# Mutational analysis of a nanobody designed against a bacterial Nudix hydrolase domain-containing protein

Target sequence: MNWSLRRPAARVVLLDSSSRVFLMKGSDPMRPEKGTWWEIPGGGIEPGEKSADAARRELYEECGFDKVDVGPCIWTQYVEFDFAMYHFKSDEKIHVAYSETSGEWNPKGLEALEAAAFEDGKWWRIDELLESDEATLPQRLREFLPDIVKGDIPKEPIDISPIE

Starting nanobody sequence: QVQLQESGGGLVQPGGSLRLSCAASGFTISEYFMNWVRQAPGEGREWVSSIRANDDNTNYADSVKGRFTIARDNVKNTLYLLMDSLKSDDTAVYYCARMDTPDDYGSRIKFSWGQGTQVTVSS

In silico complex, binder last:
Amino acid sequence: MNWSLRRPAARVVLLDSSSRVFLMKGSDPMRPEKGTWWEIPGGGIEPGEKSADAARRELYEECGFDKVDVGPCIWTQYVEFDFAMYHFKSDEKIHVAYSETSGEWNPKGLEALEAAAFEDGKWWRIDELLESDEATLPQRLREFLPDIVKGDIPKEPIDISPIE
Amino acid sequence: QVQLQESGGGLVQPGGSLRLSCAASGFTISEYFMNWVRQAPGEGREWVSSIRANDDNTNYADSVKGRFTIARDNVKNTLYLLMDSLKSDDTAVYYCARMDTPDDYGSRIKFSWGQGTQVTVSS
């Protein structure tokens, strides 16, 4: 049984000074057959909250990073997915962000479901990610991330929604 | 069924050129993220180049920038890797790889691989 939830969300491509991207290893404890995946940090935007502020808040809560320069929205997507007992319909704004340090994953505000779902955090080199066959969220991360790592930030957000 | 068939490898001297081809069948090549990946004997796989779905945005590993060009011909449904200024370090089996579309959000993303074509750069 899935409860339907339509929401705006903010996510973040977090880069360190060595052009590595920070990803969290996730799973769905109610659907172990899906296995694990690596995802960019983020979550729902609260009422009255700007997407950049939501991205900053989620980085602290999920990862423990609090000295991060959150930049512009670089991508958008619409995604539908099942997680736990919910069916999410998510309108996502994805920001690029920069950290001067490659701190360890140290979550500060995970709720119980998130604590069950997130297993690890890792700073990935771009070449390592492009060679890997690990699942990623966004699904099209490998396609669009190289430009961001090069510093080619789009003037307008690019729609990276899954191709239908 | 999805098939990828690489060709165009061979023996070449340093400084030489080759064009690799990857004939695709069972899918429309422009609709998928397509990659060249290489593997030298006894080494892990190394990503070489990619081209995005539904546009011509391309990216290259630092080791090949300025020497290699990825391209596709949507009429022939074929991916290319144009290799110039070849070096001994470029010796490897070169694979064409398609990023498969997952069945749902959060599913493992997999690649469909060709059989590879050998490139050997030696004097």
């Amino acid at each position: 049984m899935n409860w339907s939830l339509r929401r705006p969300a903010a996510r973040v491509v977090l880069l360190d000074s060595s052009s590595r991207v920070f990803l969290m290893k996730g799973s769905d404890p109610m659907r172990p057959e899906k296995g694990t995946w690596w995802e960019i940090p983020g979550g729902g935007i609260e009422p009255g909250e700007k997407s950049a502020d939501a991205a900053r808040r989620e980085l602290y809560e999920e990862c423990g990073f609090d000295k991060v320069d959150v930049g512009p929205c670089i991508w958008t997507q619409y995604v539908e997915f099942d997680f736990a007992m919910y069916h999410f319909k998510s309108d996502e704004k994805i920001h690029v962000a920069y950290s001067e340090t490659s701190g360890e994953w140290n979550p500060k505000g995970l709720e119980a479901l998130e604590a069950a779902a997130f297993e690890d955090g890792k700073w990935w080199r771009i070449d390592e990610l492009l060679e890997s066959d690990e699942a990623t969220l966004p699904q099209r991360l490998r396609e669009f991330l190289p430009d961001i790592v090069k510093g080619d930030i789009p003037k307008e957000p690019i729609d990276i929604s899954p191709i239908e | 069924q999805v098939q990828l068939q690489e060709s165009g490898g061979g023996l070449v001297q340093p400084g030489g050129s080759l064009r690799l081809s990857c004939a695709a069948s069972g899918f429309t090549i422009s609709e998928y993220f397509m990659n060249w990946v290489r593997q030298a004997p006894g080494e892990g796989r190394e990503w070489v180049s990619s081209i995005r779905a539904n546009d011509d945005n391309t990216n290259y590993a630092d080791s090949v920038k300025g020497r290699f060009t990825i391209a596709r011909d949507n009429v022939k449904n074929t991916l290319y890797l144009l290799m110039d200024s070849l070096k001994s370090d470029d010796t490897a089996v070169y694979y064409c790889a398609r990023m498969d579309t997952p069945d749902d959000y959060g599913s493992r993303i997999k690649f469909s691989w060709g059989q590879g074509t050998q490139v050997t750069v030696s004097s």

The site centred on a helical region of the target carrying Arg142, Glu143 and Asp147, and on the neighbouring loop from Ser132 to Arg140, which included the acidic Asp133 and Glu134. The nanobody's CDR1 and CDR2 faced the helical region, while CDR3 lay along the loop. Residues are numbered sequentially along each chain, not by an antibody scheme. None of these nanobodies was made or assayed; all structures and outcomes are predictions.

## Step 1. F33A

Phe33 in CDR1, which rested against the target's Arg142 and Glu143, was shortened to alanine. The variant scored far below the starting design, which remained the current lead. No reliable binding mode emerged, possibly because a methyl group could not replace the ring's cover over the aliphatic portions of those charged side chains.

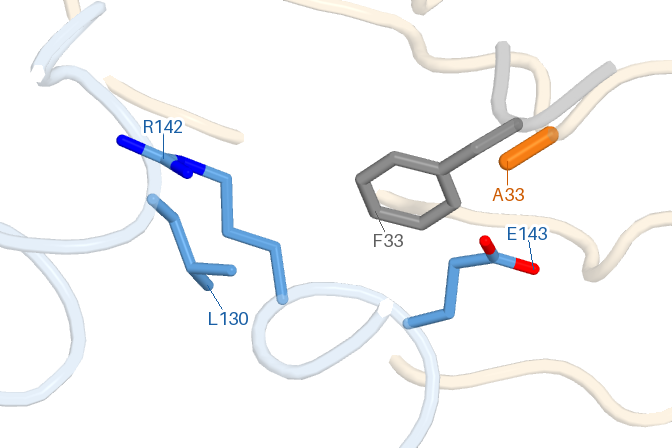
F33A, with the old side chain in gray, the new one in orange and target residues Leu130, Arg142 and Glu143 in blue. Each close-up shows one of several predicted models, with close polar atoms joined by dashes; only those that persist from model to model count as bonds in the text.

## Step 2. R52K, P102Y, G106T and F111K

In CDR2, Arg52 lay against the target's Glu143 and Phe144 and formed a salt bridge with Asp147. In CDR3, Pro102 contacted the target's Gln139, Gly106 grazed the surface around Trp37, and Phe111 leaned on Asp133 and Arg142. With all four mutated, the modelled interface improved, and the variant became the current lead.

Lys52 preserved the arginine's contacts, Tyr102 hydrogen-bonded to the Gln139 backbone, and Thr106 remained peripheral. Lys111 formed a salt bridge with Asp133, while the binder's Ser107 and Ile109 gained backbone hydrogen bonds to the target loop. A positive charge plausibly suited this acidic stretch, although no single mutation could be credited.

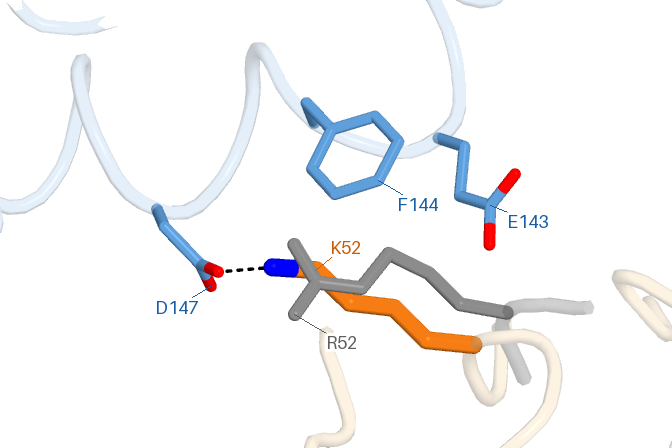
R52K beside target residues Glu143, Phe144 and Asp147.

## Step 3. T101Y

Tyrosine replaced Thr101, a CDR3 residue in only faint contact with the target's Ile163. The mutation was predicted to be tolerated, scoring about level with the current lead, and was not retained. The ring lay along the target's Gln139 and Arg140, and the residue hydrogen-bonded to Glu143; why this brought no gain was unclear.

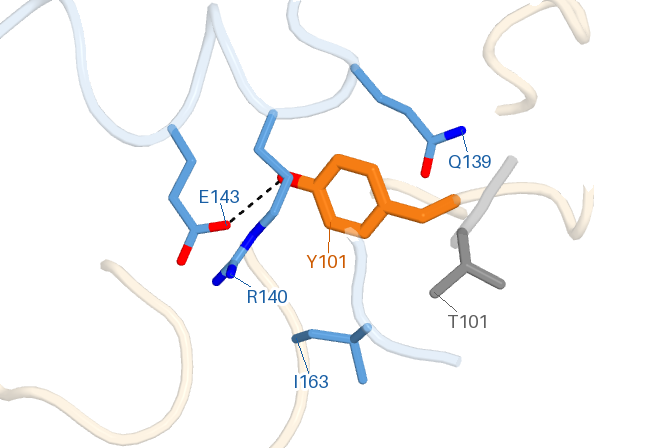
T101Y with target residues Gln139, Arg140, Glu143 and Ile163.

## Step 4. F33R, K52R, N59W and S107M

This step altered Phe33 and Lys52, both against the target's Glu143; Asn59 in CDR2, hydrogen-bonded to Asp147 and Lys150; and Ser107 in CDR3, paired through its backbone with Lys34 and Ala135. The predicted effect was strongly negative, and the mutations were discarded. The nanobody could not be placed with confidence. Arg33 might have been repelled by the target's Arg142, or Trp59 might have crowded a polar site, but these effects were not separated.

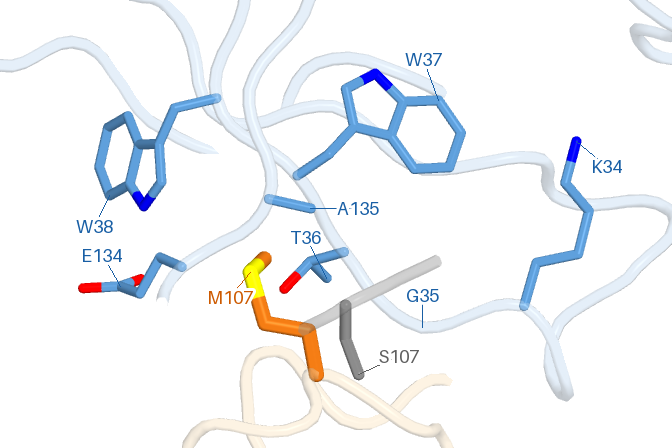
S107M among target residues Lys34, Gly35, Thr36, Trp37 and Ala135.

## Step 5. D104E

Asp104 in CDR3, which only brushed the target's Lys34, was lengthened by a methylene group. The variant was a poorer predicted binder than the current lead and was dropped. Glu104 brought its carboxylate close to the target's Asp82, suggesting charge repulsion. Neighbouring contacts also shifted: some formed, but the backbone hydrogen bond from the binder's Ser107 to Ala135 was lost.

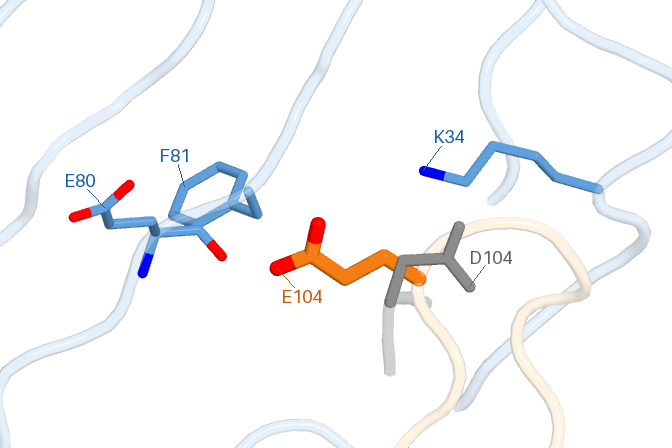
D104E near target residues Lys34, Glu80 and Phe81.

## Step 6. N57Y

Asn57 in CDR2 hydrogen-bonded to the target's Asp147. With tyrosine in its place, the modelled interface deteriorated, so asparagine stayed. Tyr57 lay across the target's Asp147 and Lys150 and hydrogen-bonded to Asp152 instead, while the binder's Ile109 lost contact with Arg142. A compact amide bonded to Asp147 may have suited this charged surface better than a ring covering it.

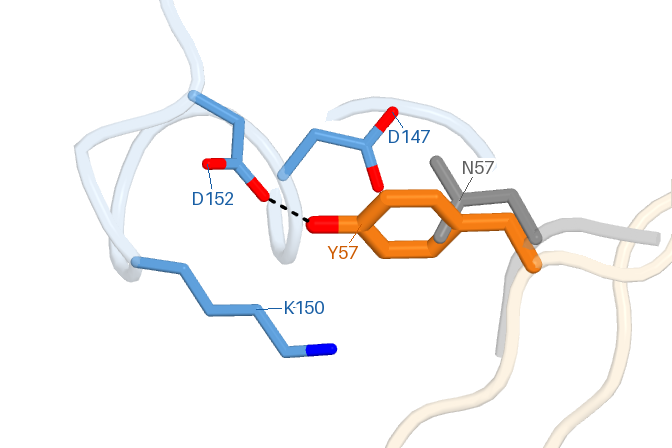
N57Y with target residues Asp147, Lys150 and Asp152.

## Step 7. A53D, T101R, Y102W and S107T

Before mutation, the backbone of Ala53 in CDR2 bonded to the target's Glu143. In CDR3, Thr101 skimmed the target's Ile163, Tyr102 engaged Gln139, and Ser107 made backbone bonds to Lys34 and Ala135. The combination was predicted to be severely damaging, and the current lead stood. No dependable complex was obtained. Placing Asp53 near the acidic Glu143 was one plausible cause, though any of the four mutations could have contributed.

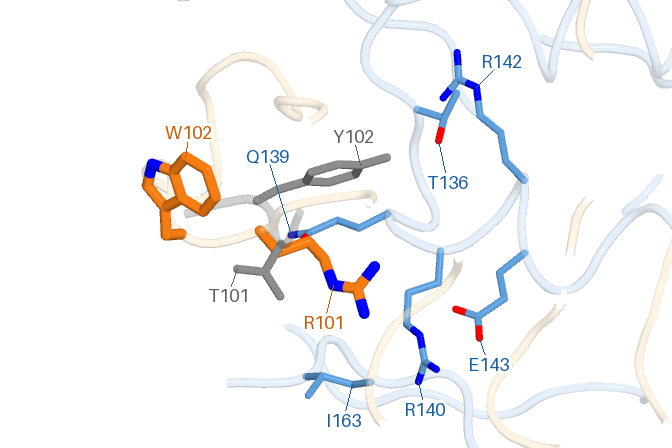
Y102W and T101R laid onto the earlier design's pose, near target residues Gln139, Arg140, Arg142 and Glu143.

## Step 8. K52R

Lys52, which contacted the target's Glu143 and Phe144 and paired with Asp147, was returned to arginine. This variant scored above the current lead and replaced it. Arg52 had the same partners; elsewhere in the binder, Phe33 gained contact with Leu130 and Ala53 lost its bond to Glu143. The contacts did not clearly explain the gain, but the flat guanidinium group may have engaged Asp147 with better geometry than an amine.

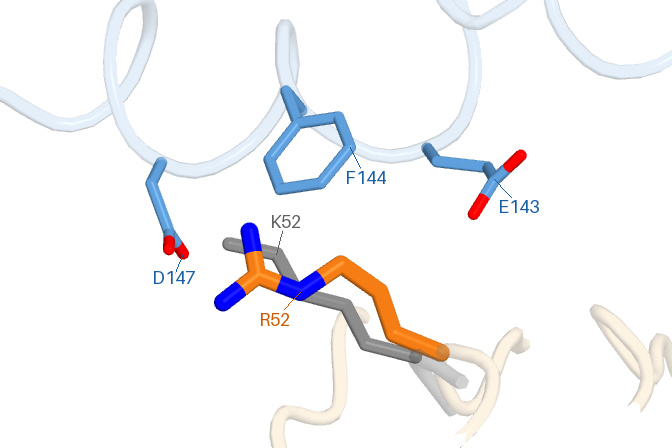
K52R beside target residues Glu143, Phe144 and Asp147.

## Step 9. T101Y

With Arg52 present, Thr101 lightly touched the target's Gln139 and was again mutated to tyrosine. The change was predicted to be advantageous and was carried forward. Tyr101 settled against the target's Gln139, Arg140 and Ile163 and hydrogen-bonded to the Ile163 backbone, while the binder's Arg108 gained a salt bridge with Glu134. Bridging the loop and the target's C-terminal tail, which had not occurred in step 3, may account for the different outcome.

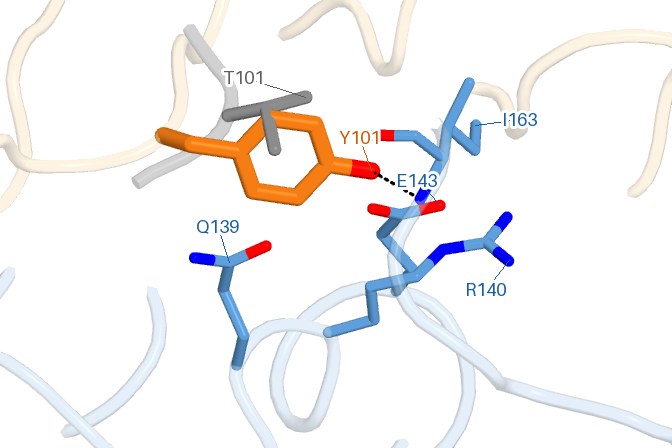
T101Y among target residues Gln139, Arg140, Glu143 and Ile163.

## Step 10. N35D

Asn35 in CDR1, in marginal contact with the target's Leu130, became aspartate. The result was a far poorer predicted binder than the current lead and was set aside. It had no trustworthy pose, and so slight an original contact explained little. A charge in a sheltered position beside leucine may have been costly to desolvate.

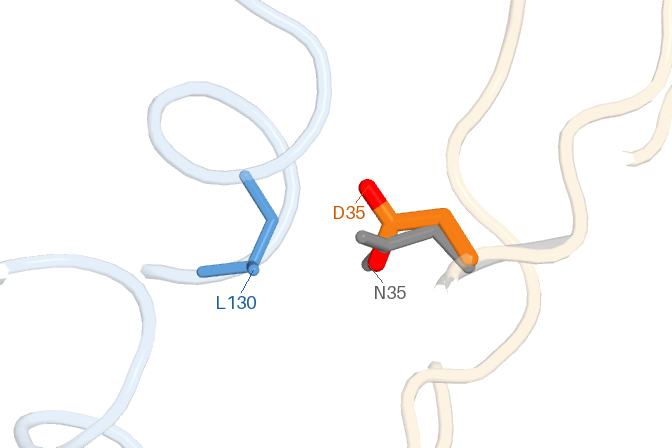
N35D superimposed on the earlier design's pose, with target residue Leu130.

## Step 11. R52P, N59Y, Y101I and K111F

The mutated residues spanned the site: Arg52 paired with the target's Asp147, Asn59 contacted Pro146 and Lys150, Tyr101 lay against Gln139, Arg140 and Ile163, and Lys111 bonded to Asp133 and the Glu131 backbone. The variant scored far below the current lead, and none of its mutations was kept. Its placement was uncertain. Removing the positive charges that faced Asp133 and Asp147 probably mattered, and proline may have distorted CDR2, but individual contributions remained unresolved.

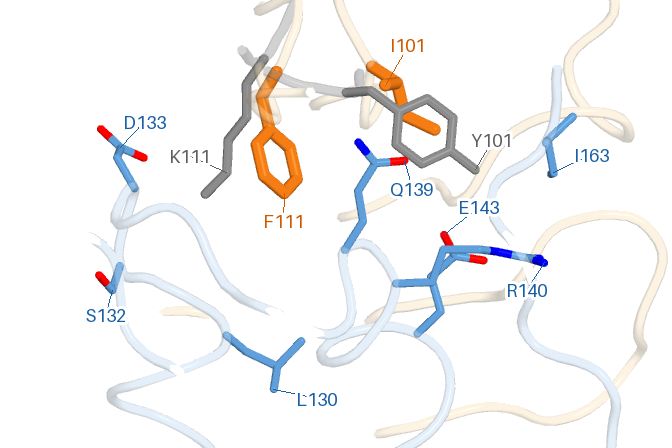
K111F and Y101I laid onto the earlier design's pose, with target residues including Asp133, Gln139, Arg140 and Ile163.

## Step 12. Y101F

This mutation removed only the hydroxyl of Tyr101, the residue that lay along the target's Gln139 and Arg140 and bonded to the Ile163 backbone. The predicted effect was negative, and tyrosine was retained. Phe101 made no persistent target contact, and the binder's Arg108 lost its salt bridge with Glu134. The hydroxyl therefore appeared to anchor the ring on this polar surface.

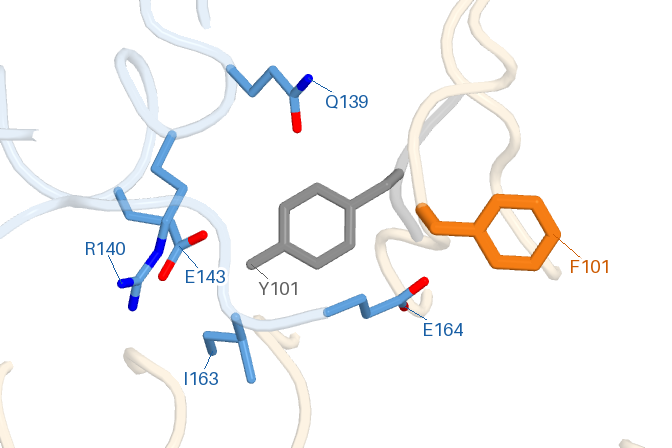
Y101F with target residues Gln139, Arg140, Glu143, Ile163 and Glu164.

## Step 13. R52F

Phenylalanine was substituted for Arg52, which ran past the target's Glu143 and Phe144 to pair with Asp147. The mutation was predicted to be highly damaging and was rejected. No convincing complex formed in the model. Since lysine had preserved the salt bridge and a phenyl ring could not, the position probably required a long, positively charged side chain.

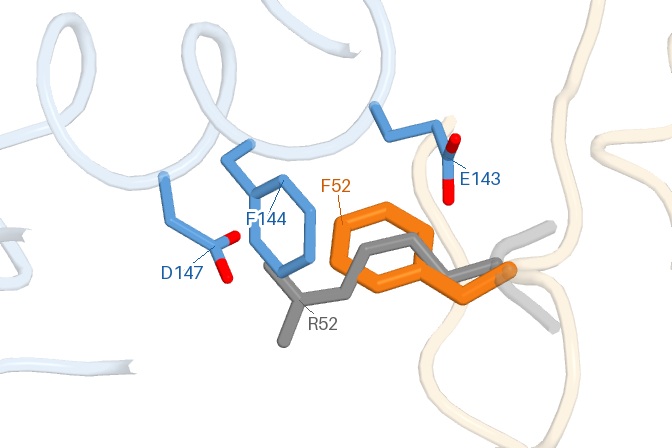
R52F beside target residues Glu143, Phe144 and Asp147.

## Step 14. F33P

Phe33, by now resting on the target's Leu130 as well as Arg142 and Glu143, was changed to proline. The variant was a much poorer predicted binder, leaving the current lead unchanged. As with alanine, no reliable orientation was found. Loss of the broad aromatic surface was the likely common cause, perhaps compounded here by backbone strain.

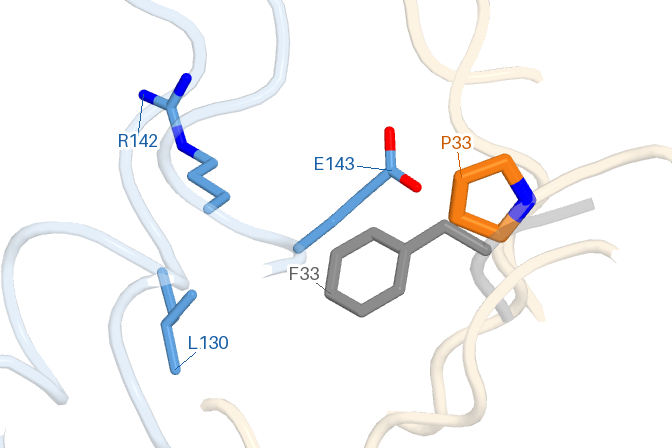
F33P against target residues Leu130, Arg142 and Glu143.

## Step 15. Y102P

Tyr102, which in the current lead leaned on the target's Ala135, was returned to proline. The modelled interface improved, and the mutation was adopted. The Pro102 backbone hydrogen-bonded to the target's Gln139. The binder's Tyr105 gained contacts with Phe81, Leu137 and the Asp82 backbone, whereas Ser107 lost those with Gly35, Thr36 and Ala135. Proline may have constrained CDR3 in a shape that seated Tyr105 better.

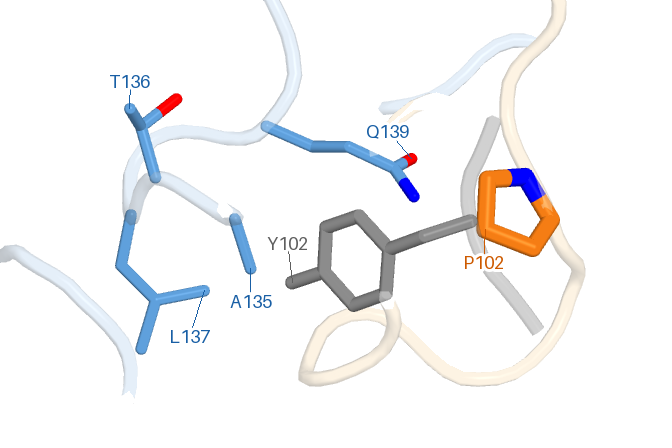
Y102P with target residues Ala135, Thr136, Leu137 and Gln139.

## The resulting design and the preferences of the site

The best design carried T101Y, G106T and F111K and was a far better predicted binder than the starting nanobody, with a confidently modelled interface.

Final sequence: QVQLQESGGGLVQPGGSLRLSCAASGFTISEYFMNWVRQAPGEGREWVSSIRANDDNTNYADSVKGRFTIARDNVKNTLYLLMDSLKSDDTAVYYCARMDYPDDYTSRIKKSWGQGTQVTVSS

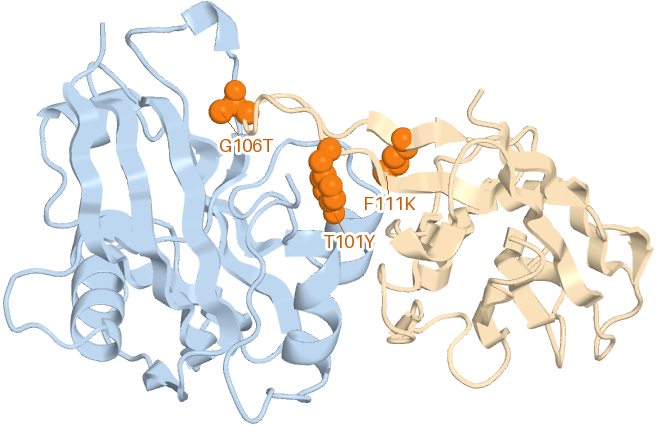
The whole final complex, with the target in pale blue, the binder in pale orange and the side chains that differ from the start as orange spheres.

Against the target's helical region, the predictions favored phenylalanine at binder position 33, covering Leu130, Arg142 and Glu143, and a positive charge at 52, preferably arginine, paired with Asp147. The binder's Asn57 and Asn59 supplied hydrogen bonds nearby, and its framework residues Arg45 and Trp47 met the target around Glu131. In CDR3, the predictions favored tyrosine, with its hydroxyl, at 101 when Arg52 was present, and proline over tyrosine at 102. Arg108 and Lys111 complemented the target's Glu134 and Asp133, and Thr106 rested on Trp37, although none of these was tested alone.

The predictions argued against alanine or proline at 33, phenylalanine at 52 and a bulky tyrosine at 57. They also disfavored an acidic side chain at 35, and one at 104 long enough to approach the target's Asp82.